Q: What surface of the target, an acyl carrier protein from Streptomyces, does this 78-residue minibinder cover?

Target: MSDTTRSADLRDVMGQVLGVDASELADDFGPNQVATWTSLKHLELVVSLEEVYGVSLTQQDVRAMRSVAAVREILAGHGVTA

Starting binder: PSFDDRMFKLRQIVRGLINIKKRGPSKKALKKLLRELHEFWKEFKEFSSEEDEEEFREEIKEIKEELSEEIEKLIKQQ

The two are predicted to dock like this:
């Protein structure tokens, strides 16, 4: 396993914020599949991701975060492998 | 102020709430945050325009309402 810095697993971070088990967070998991992913929770997730991974997300990034896969891709664009 | 500037302000308010909860909420800090949220909403409504943003305005209204309720609940608990 090769990491430059040991990062928290994305599914663990998202599960804690969204109140779901990380094992339920498949790559296509998005706001349409769980009632707890409200608009407010979405912003809480953004803030939590910025804190955990040390990134600054744009509003365009925020709007594009519609699945676990999308979140992972956006973080990769910021140099974070999660 | 641009749409992005207003959205950045909302995220800072959410960040403020998260930080207040981590540090131990105080009525003074929560009331300050609620005032910032009310000022955000006044400005958001005043500078909102364009029909192509209507769905986002409803989403932001929902966020503002949920956030207001949470802050008010925490104030009552202090």
């Amino acid at each position: 396993m090769s990491d430059t810095t040991r990062s928290a697993d994305l599914r663990d971070v998202m599960g804690q914020v969204l109140g779901v088990d990380a094992s339920e967070l498949a790559d296509d998991f998005g706001p349409n599949q769980v009632a707890t992913w409200t608009s407010l929770k979405h912003l809480e997730l953004v803030v939590s991701l910025e804190e955990v991974y040390g990134v600054s997300l744009t509003q365009q990034d925020v709007r594009a975060m519609r699945s676990v896969a999308a979140v992972r891709e956006i973080l990769a664009g910021h140099g974070v492998t999660a | 102020p641009s749409f992005d500037d207003r959205m950045f302000k909302l995220r800072q308010i959410v960040r403020g709430l998260i930080n207040i909860k981590k540090r131990g909420p105080s009525k003074k800090a929560l009331k300050k945050l609620l005032r910032e949220l009310h000022e955000f909403w006044k400005e958001f409504k005043e500078f909102s325009s364009e029909e192509d943003e209507e769905e986002f305005r409803e989403e932001i209204k929902e966020i503002k309402e949920e956030l207001s309720e949470e802050i008010e609940k925490l104030i009552k608990q202090q």

A: Mostly one helical face, where the target's hydrophobic L40, L43 and V47 lie beside acidic E44, E50 and E51, with S39 at one end and Q59 and R63 nearby. The binder covers it with helices 1 and 3. All structures and binding outcomes here are computed, not measured. Each step mutates the incumbent, meaning the best binder so far.

Q: With F56Y, I63F and E66Q, how does the binder compare with the starting design?

A: It is predicted to bind far worse. Originally, these helix 3 residues all meet the target: F56 at R63, I63 at S39, L43 and L40, and E66 at L40. The variant has no reliable placement. A bulky ring at position 63 may crowd the interface, but the three mutations cannot be separated.

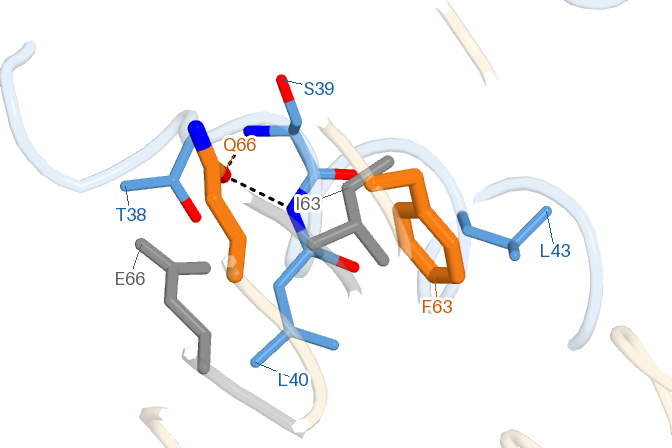
I63F and E66Q near target T38, S39, L40 and L43, with old side chains gray, new ones orange and target residues blue. Each close-up shows one of several predicted models, with close polar atoms joined by dashes; only those that persist from model to model count as bonds in the text.

Q: Does K22R make it a better binder?

A: No, predicted binding is about the same. On helix 1, K22 only grazes target E51, whereas arginine forms a salt bridge with it. Meanwhile, binder E59 stops resting against target S39. The new charge pair brings no clear net benefit, so the start remains the incumbent.

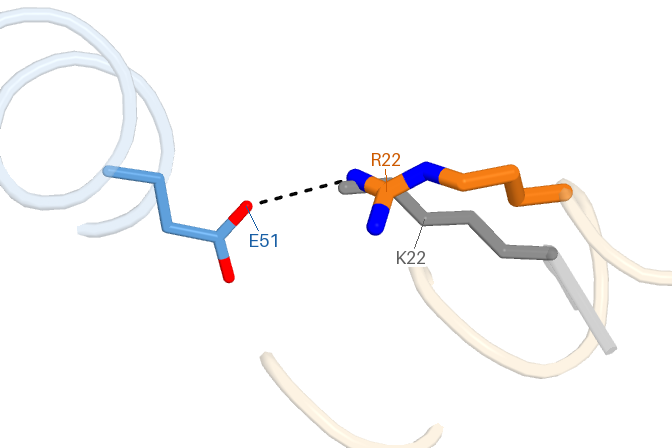
K22R beside target E51.

Q: Do D4Y, R11L and F56Q hurt binding?

A: Yes, the prediction is weaker. Y4 lies against target T58 and Q59, where aspartate hardly reached, and Q56 keeps the contact with target R63. L11 meets target L43 but gives up arginine's salt bridge to E50 and hydrogen bond to the L57 backbone. Binder E59 also loses its hold on target S39. Those polar losses may matter, though no mutation is isolated.

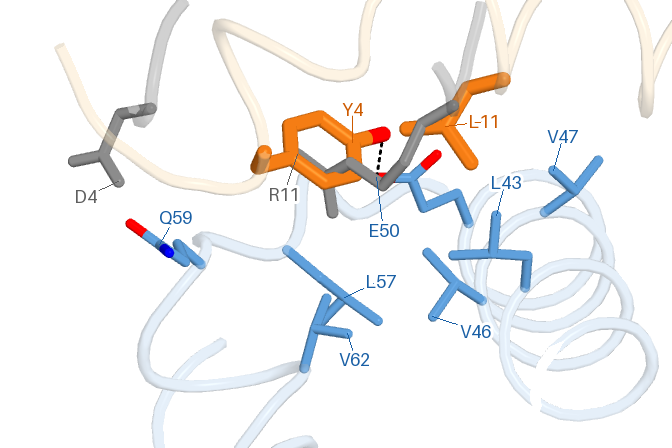
R11L and D4Y with target residues including L43, E50, L57 and Q59.

Q: Say L67Y goes in. Gain, loss or no real change?

A: A predicted loss. Both side chains lean on target L40 from helix 3, and binder R11 even gains a hydrogen bond to target Q59. The contacts don't explain the decline, though tyrosine's hydroxyl may suit this hydrophobic spot poorly.

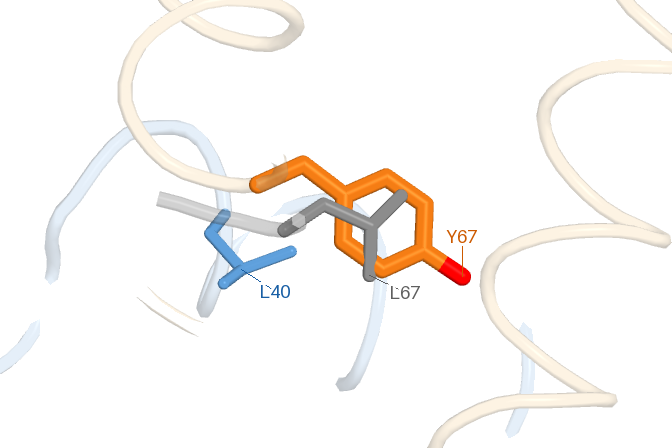
L67Y beside target L40.

Q: Tell me whether I63T affects binding.

A: It seems to: predicted binding improves, and this becomes the incumbent. Threonine keeps isoleucine's contacts with target S39 and L40 but no longer reaches L43. Elsewhere, binder D4 gains contact with target Q59 and a salt bridge to R63, while binder R11 loses its bridge to E50. A smaller, more polar residue beside the target's serine may let the helices settle more favorably.

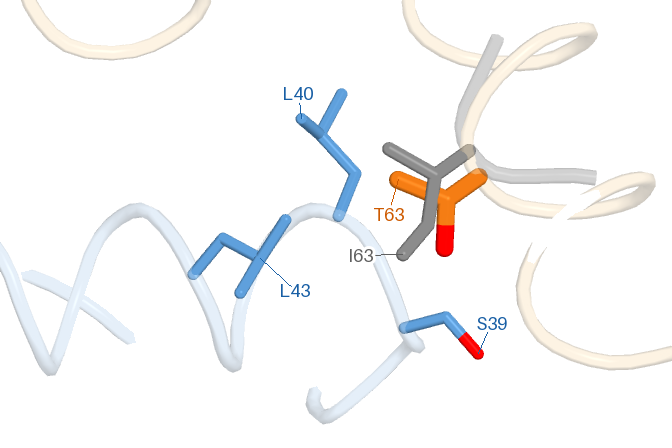
I63T near target S39, L40 and L43.

Q: I need something at least as good as the incumbent. Does the variant with D4S, N19E and L67K clear that bar?

A: No, it is predicted to fall far short, with no dependable bound arrangement. Serine cannot reproduce D4's salt bridge to target R63. N19 was just brushing target E51, which could repel a glutamate, and lysine puts a charge where L67 met target L40. Any of these could contribute.

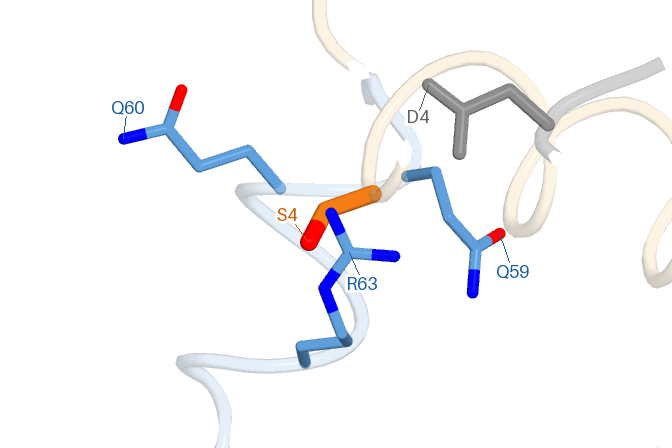
D4S near target Q59, Q60 and R63, with the variant laid onto the earlier design's pose.

Q: How does V14W compare with the incumbent?

A: Its predicted binding is far worse. V14 sits on helix 1 against target L43 and E44, in the middle of the interface. With tryptophan, no trustworthy complex emerges, most likely because the large ring cannot fit where valine does.

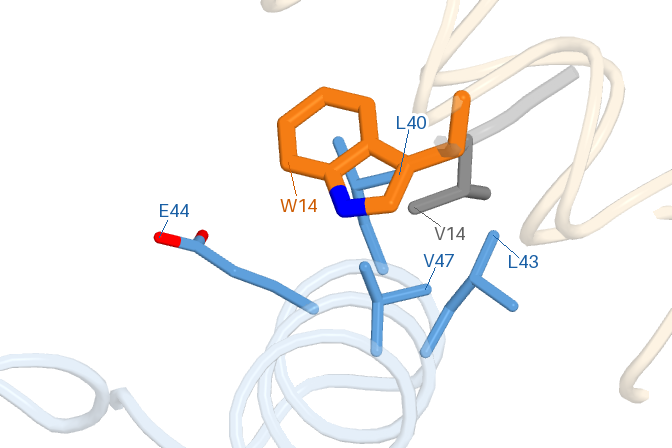
V14W among target L40, L43, E44 and V47.

Q: Is the binder better with E70R?

A: No, it is computed to be about level. On helix 3, E70 sits near the like-charged target E44. Arginine turns that into a salt bridge but approaches the target's positive K41, and the bridges from binder D4 to target R63 and binder K22 to target E51 disappear. Gains and losses apparently cancel, and E70 stays.

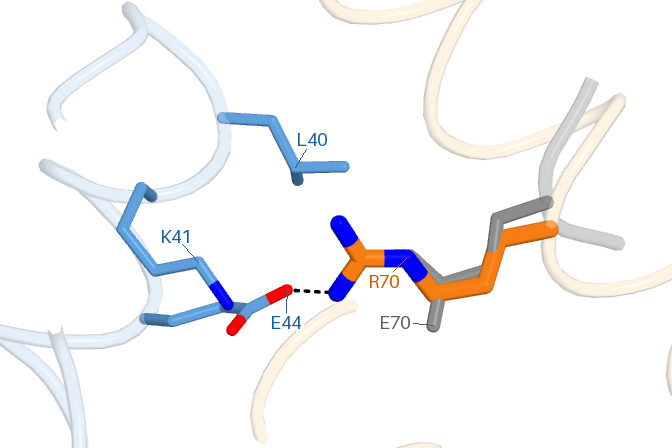
E70R near target L40, K41 and E44.

Q: Do F8N, R11T and K21R harm binding?

A: No, they are predicted to help, and all three carry forward. On helix 1, neither F8 nor K21 had a steady partner. Now N8 hydrogen-bonds to target Q59 and R21 forms a salt bridge with target E44. T11 only skims the surface, giving up arginine's contacts with target L43, V62 and the L57 backbone, while binder V14 gains target L40. The new polar pairs plausibly outweigh the losses, but the credit belongs to the set.

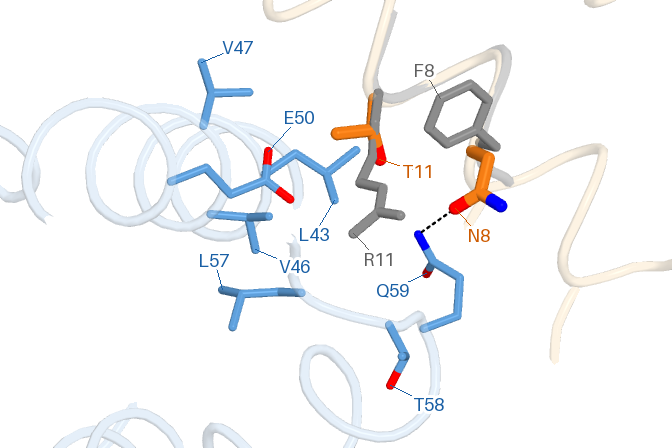
R11T and F8N with target residues including L43, V47, L57 and Q59.

Q: Suppose we add E66I. Gain, loss or neither?

A: A loss, by prediction. In the incumbent, E66 hydrogen-bonds to target T38 and the backbone of L40, besides touching both residues. Isoleucine keeps only the nonpolar contact with L40. Binder T63 picks up a hydrogen bond to target S39, but that apparently cannot replace the glutamate's anchoring at the start of the target's helix.

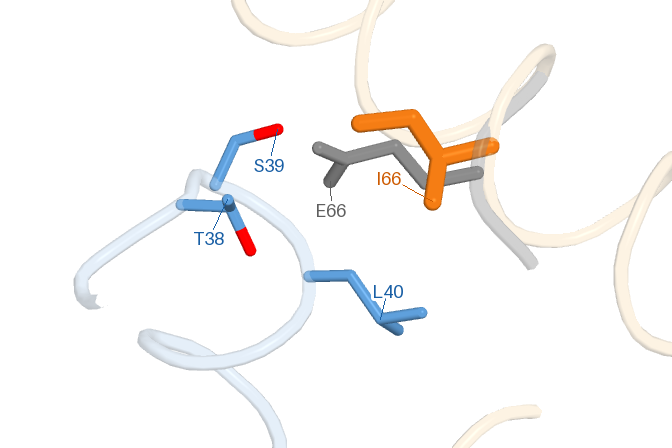
E66I near target T38, S39 and L40.

Q: Does E62K affect how the binder holds the target?

A: It doesn't appear to in the prediction. Either side chain on helix 3 makes only glancing contact with target S39, although binder E66 loses some contact with target T38. The position seems too peripheral for its charge to matter, and the incumbent stands.

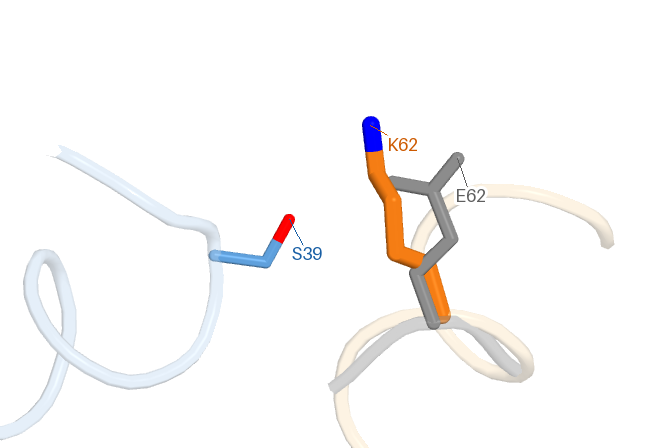
E62K beside target S39.

Q: Is a variant with Q12E, L67F and E72K at least as good as the incumbent?

A: Yes, it is predicted to match it, though it doesn't replace it. Positions 12 and 72 have no lasting target contact before or after. F67 takes over leucine's contact with target L40, while binder V14 loses its own. A ring seems tolerable here, hinting that tyrosine's trouble was its hydroxyl, though the surrounding sequence differs.

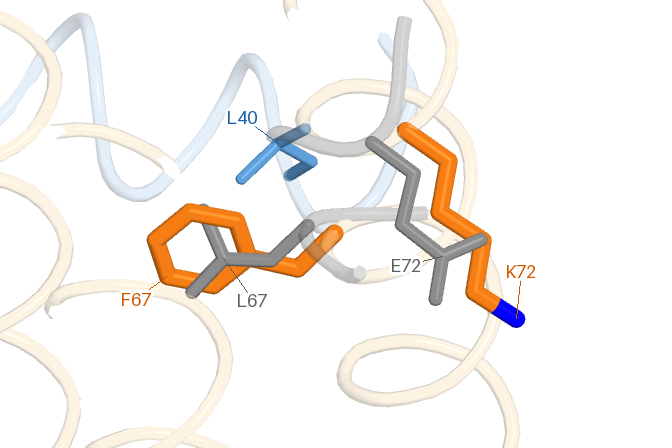
L67F and E72K, with target L40.

Q: How does K22R compare on the present incumbent?

A: Predicted binding is comparable. K22 already forms a salt bridge with target E51 here, and arginine simply preserves it, while binder E66 eases away from target T38. Either positive residue seems to serve, and lysine stays.

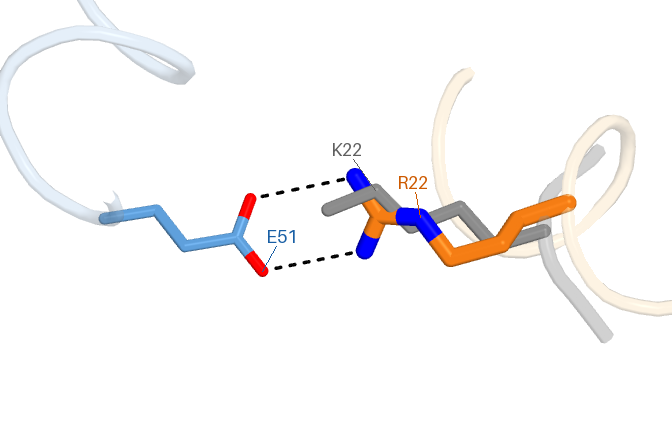
K22R with target E51.

Q: Does I18V give a better binder?

A: Yes, according to the prediction, and it becomes the incumbent. Valine, one carbon smaller, sits on helix 1 against the same target residues, E44 and V47. The only new contact brings binder R21 near target K41, a like charge, so the contacts don't account for the gain. A snugger fit is one possibility.

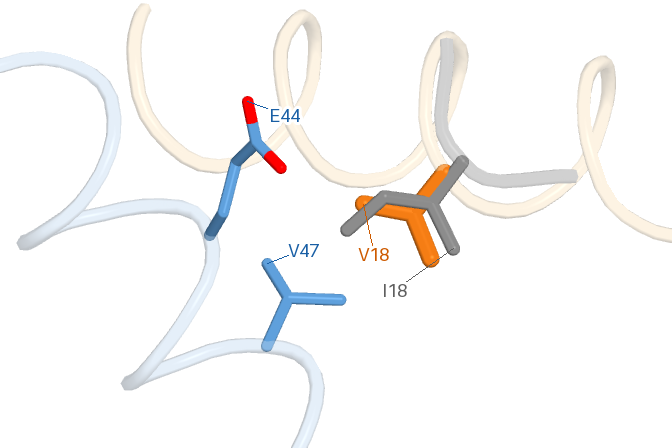
I18V beside target E44 and V47.

Q: Does L17I hurt?

A: Yes, it is expected to weaken binding. L17 only brushes target E44, and isoleucine has no steady contact. The effects spread, however: binder L10, V14 and T63 lose contact with target L43, L40 and S39 respectively, while binder E66 and E70 gain contacts at target S39 and L40. Branching close to the backbone may shift helix 1 and loosen its hydrophobic fit. Leucine stays.

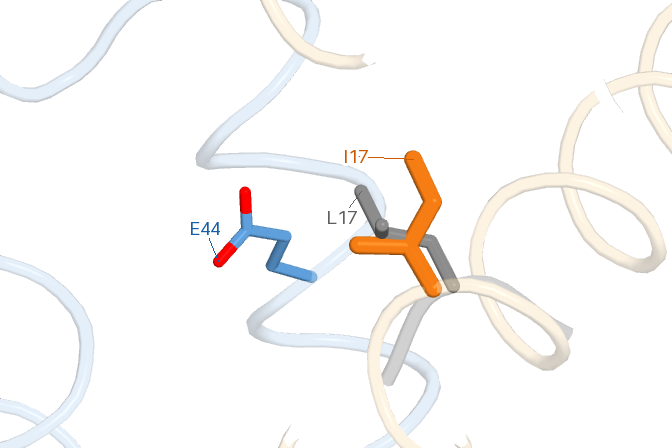
L17I near target E44.

Q: Say E62K goes into this incumbent. Gain, loss or no real change?

A: No real change is predicted. E62 has no steady partner, lysine just grazes target S39, and binder E66 adds a hydrogen bond to that serine's backbone. Again the charge seems unimportant, and the mutation is not kept.

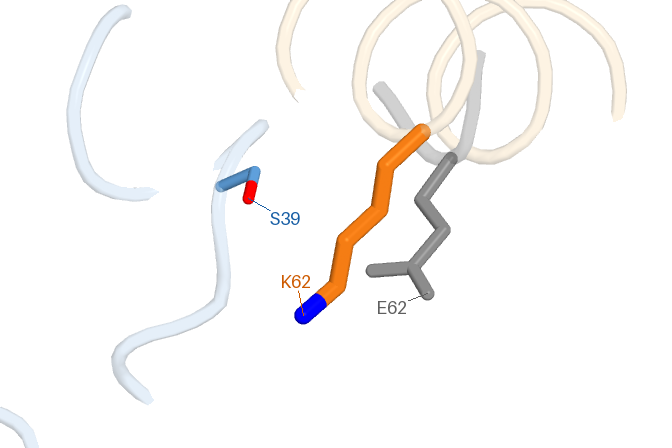
E62K near target S39.

Q: Tell me whether D4E, R21M and T63V affect binding.

A: They seem to: predicted binding weakens greatly. E4 still touches target Q59 but lacks aspartate's salt bridge to R63. M21 loses the bridge to target E44, along with the unfavorable approach to K41. V63 touches target L40 and L43 as well as threonine's partner S39, much as the original isoleucine did. Losing both bridges is a plausible cause, though valine may share the blame.

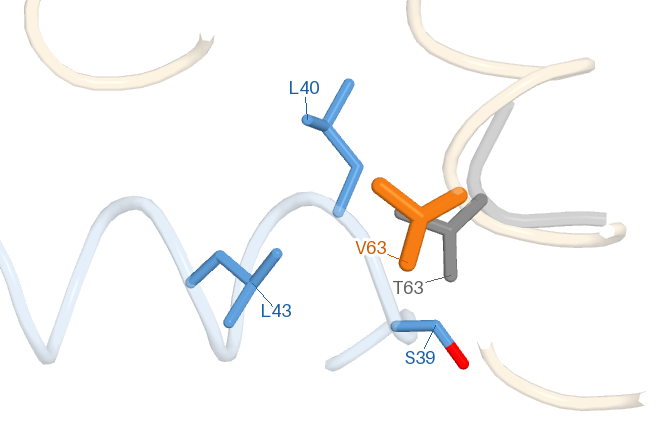
T63V near target S39, L40 and L43.

Q: Which design comes out best overall?

A: The one carrying F8N, R11T, I18V, K21R and I63T. It is predicted to bind far better than the start, with a confidently modelled interface.

Final binder: PSFDDRMNKLTQIVRGLVNIRKRGPSKKALKKLLRELHEFWKEFKEFSSEEDEEEFREEIKETKEELSEEIEKLIKQQ

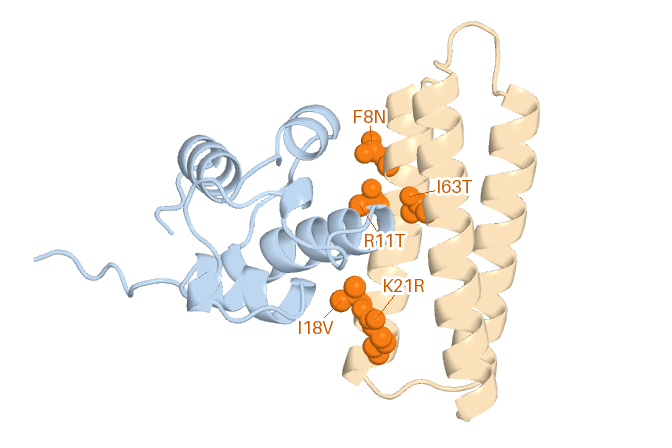
The final complex, with the target pale blue, the binder pale orange and side chains that differ from the start as orange spheres.

Q: What does this target want from a binder?

A: The predictions favor a compact hydrophobic center. Binder L10, V14, V18 and L67 cover target L40, L43 and V47, with valine preferred over isoleucine at position 18 and leucine over isoleucine at 17. Beside target S39, binder position 63 does better with threonine than isoleucine.

Around that center, the favored design uses matched polar partners. Positive binder residues R15, R21 and K22 meet target E50, E44 and E51 respectively. Binder D4 pairs with target R63, while N8 hydrogen-bonds to target Q59, with M7 alongside. Binder E66 anchors to target T38 and the L40 backbone. Positions 8 and 21 improved only together with threonine at 11, so their individual worth is uncertain.

The predictions argue against tryptophan at binder position 14, tyrosine at 67 and replacing E66 with a nonpolar residue that cannot make its hydrogen bonds. They also show little reward for charge swaps at the rim, such as at binder positions 62 and 70, even where a new salt bridge forms.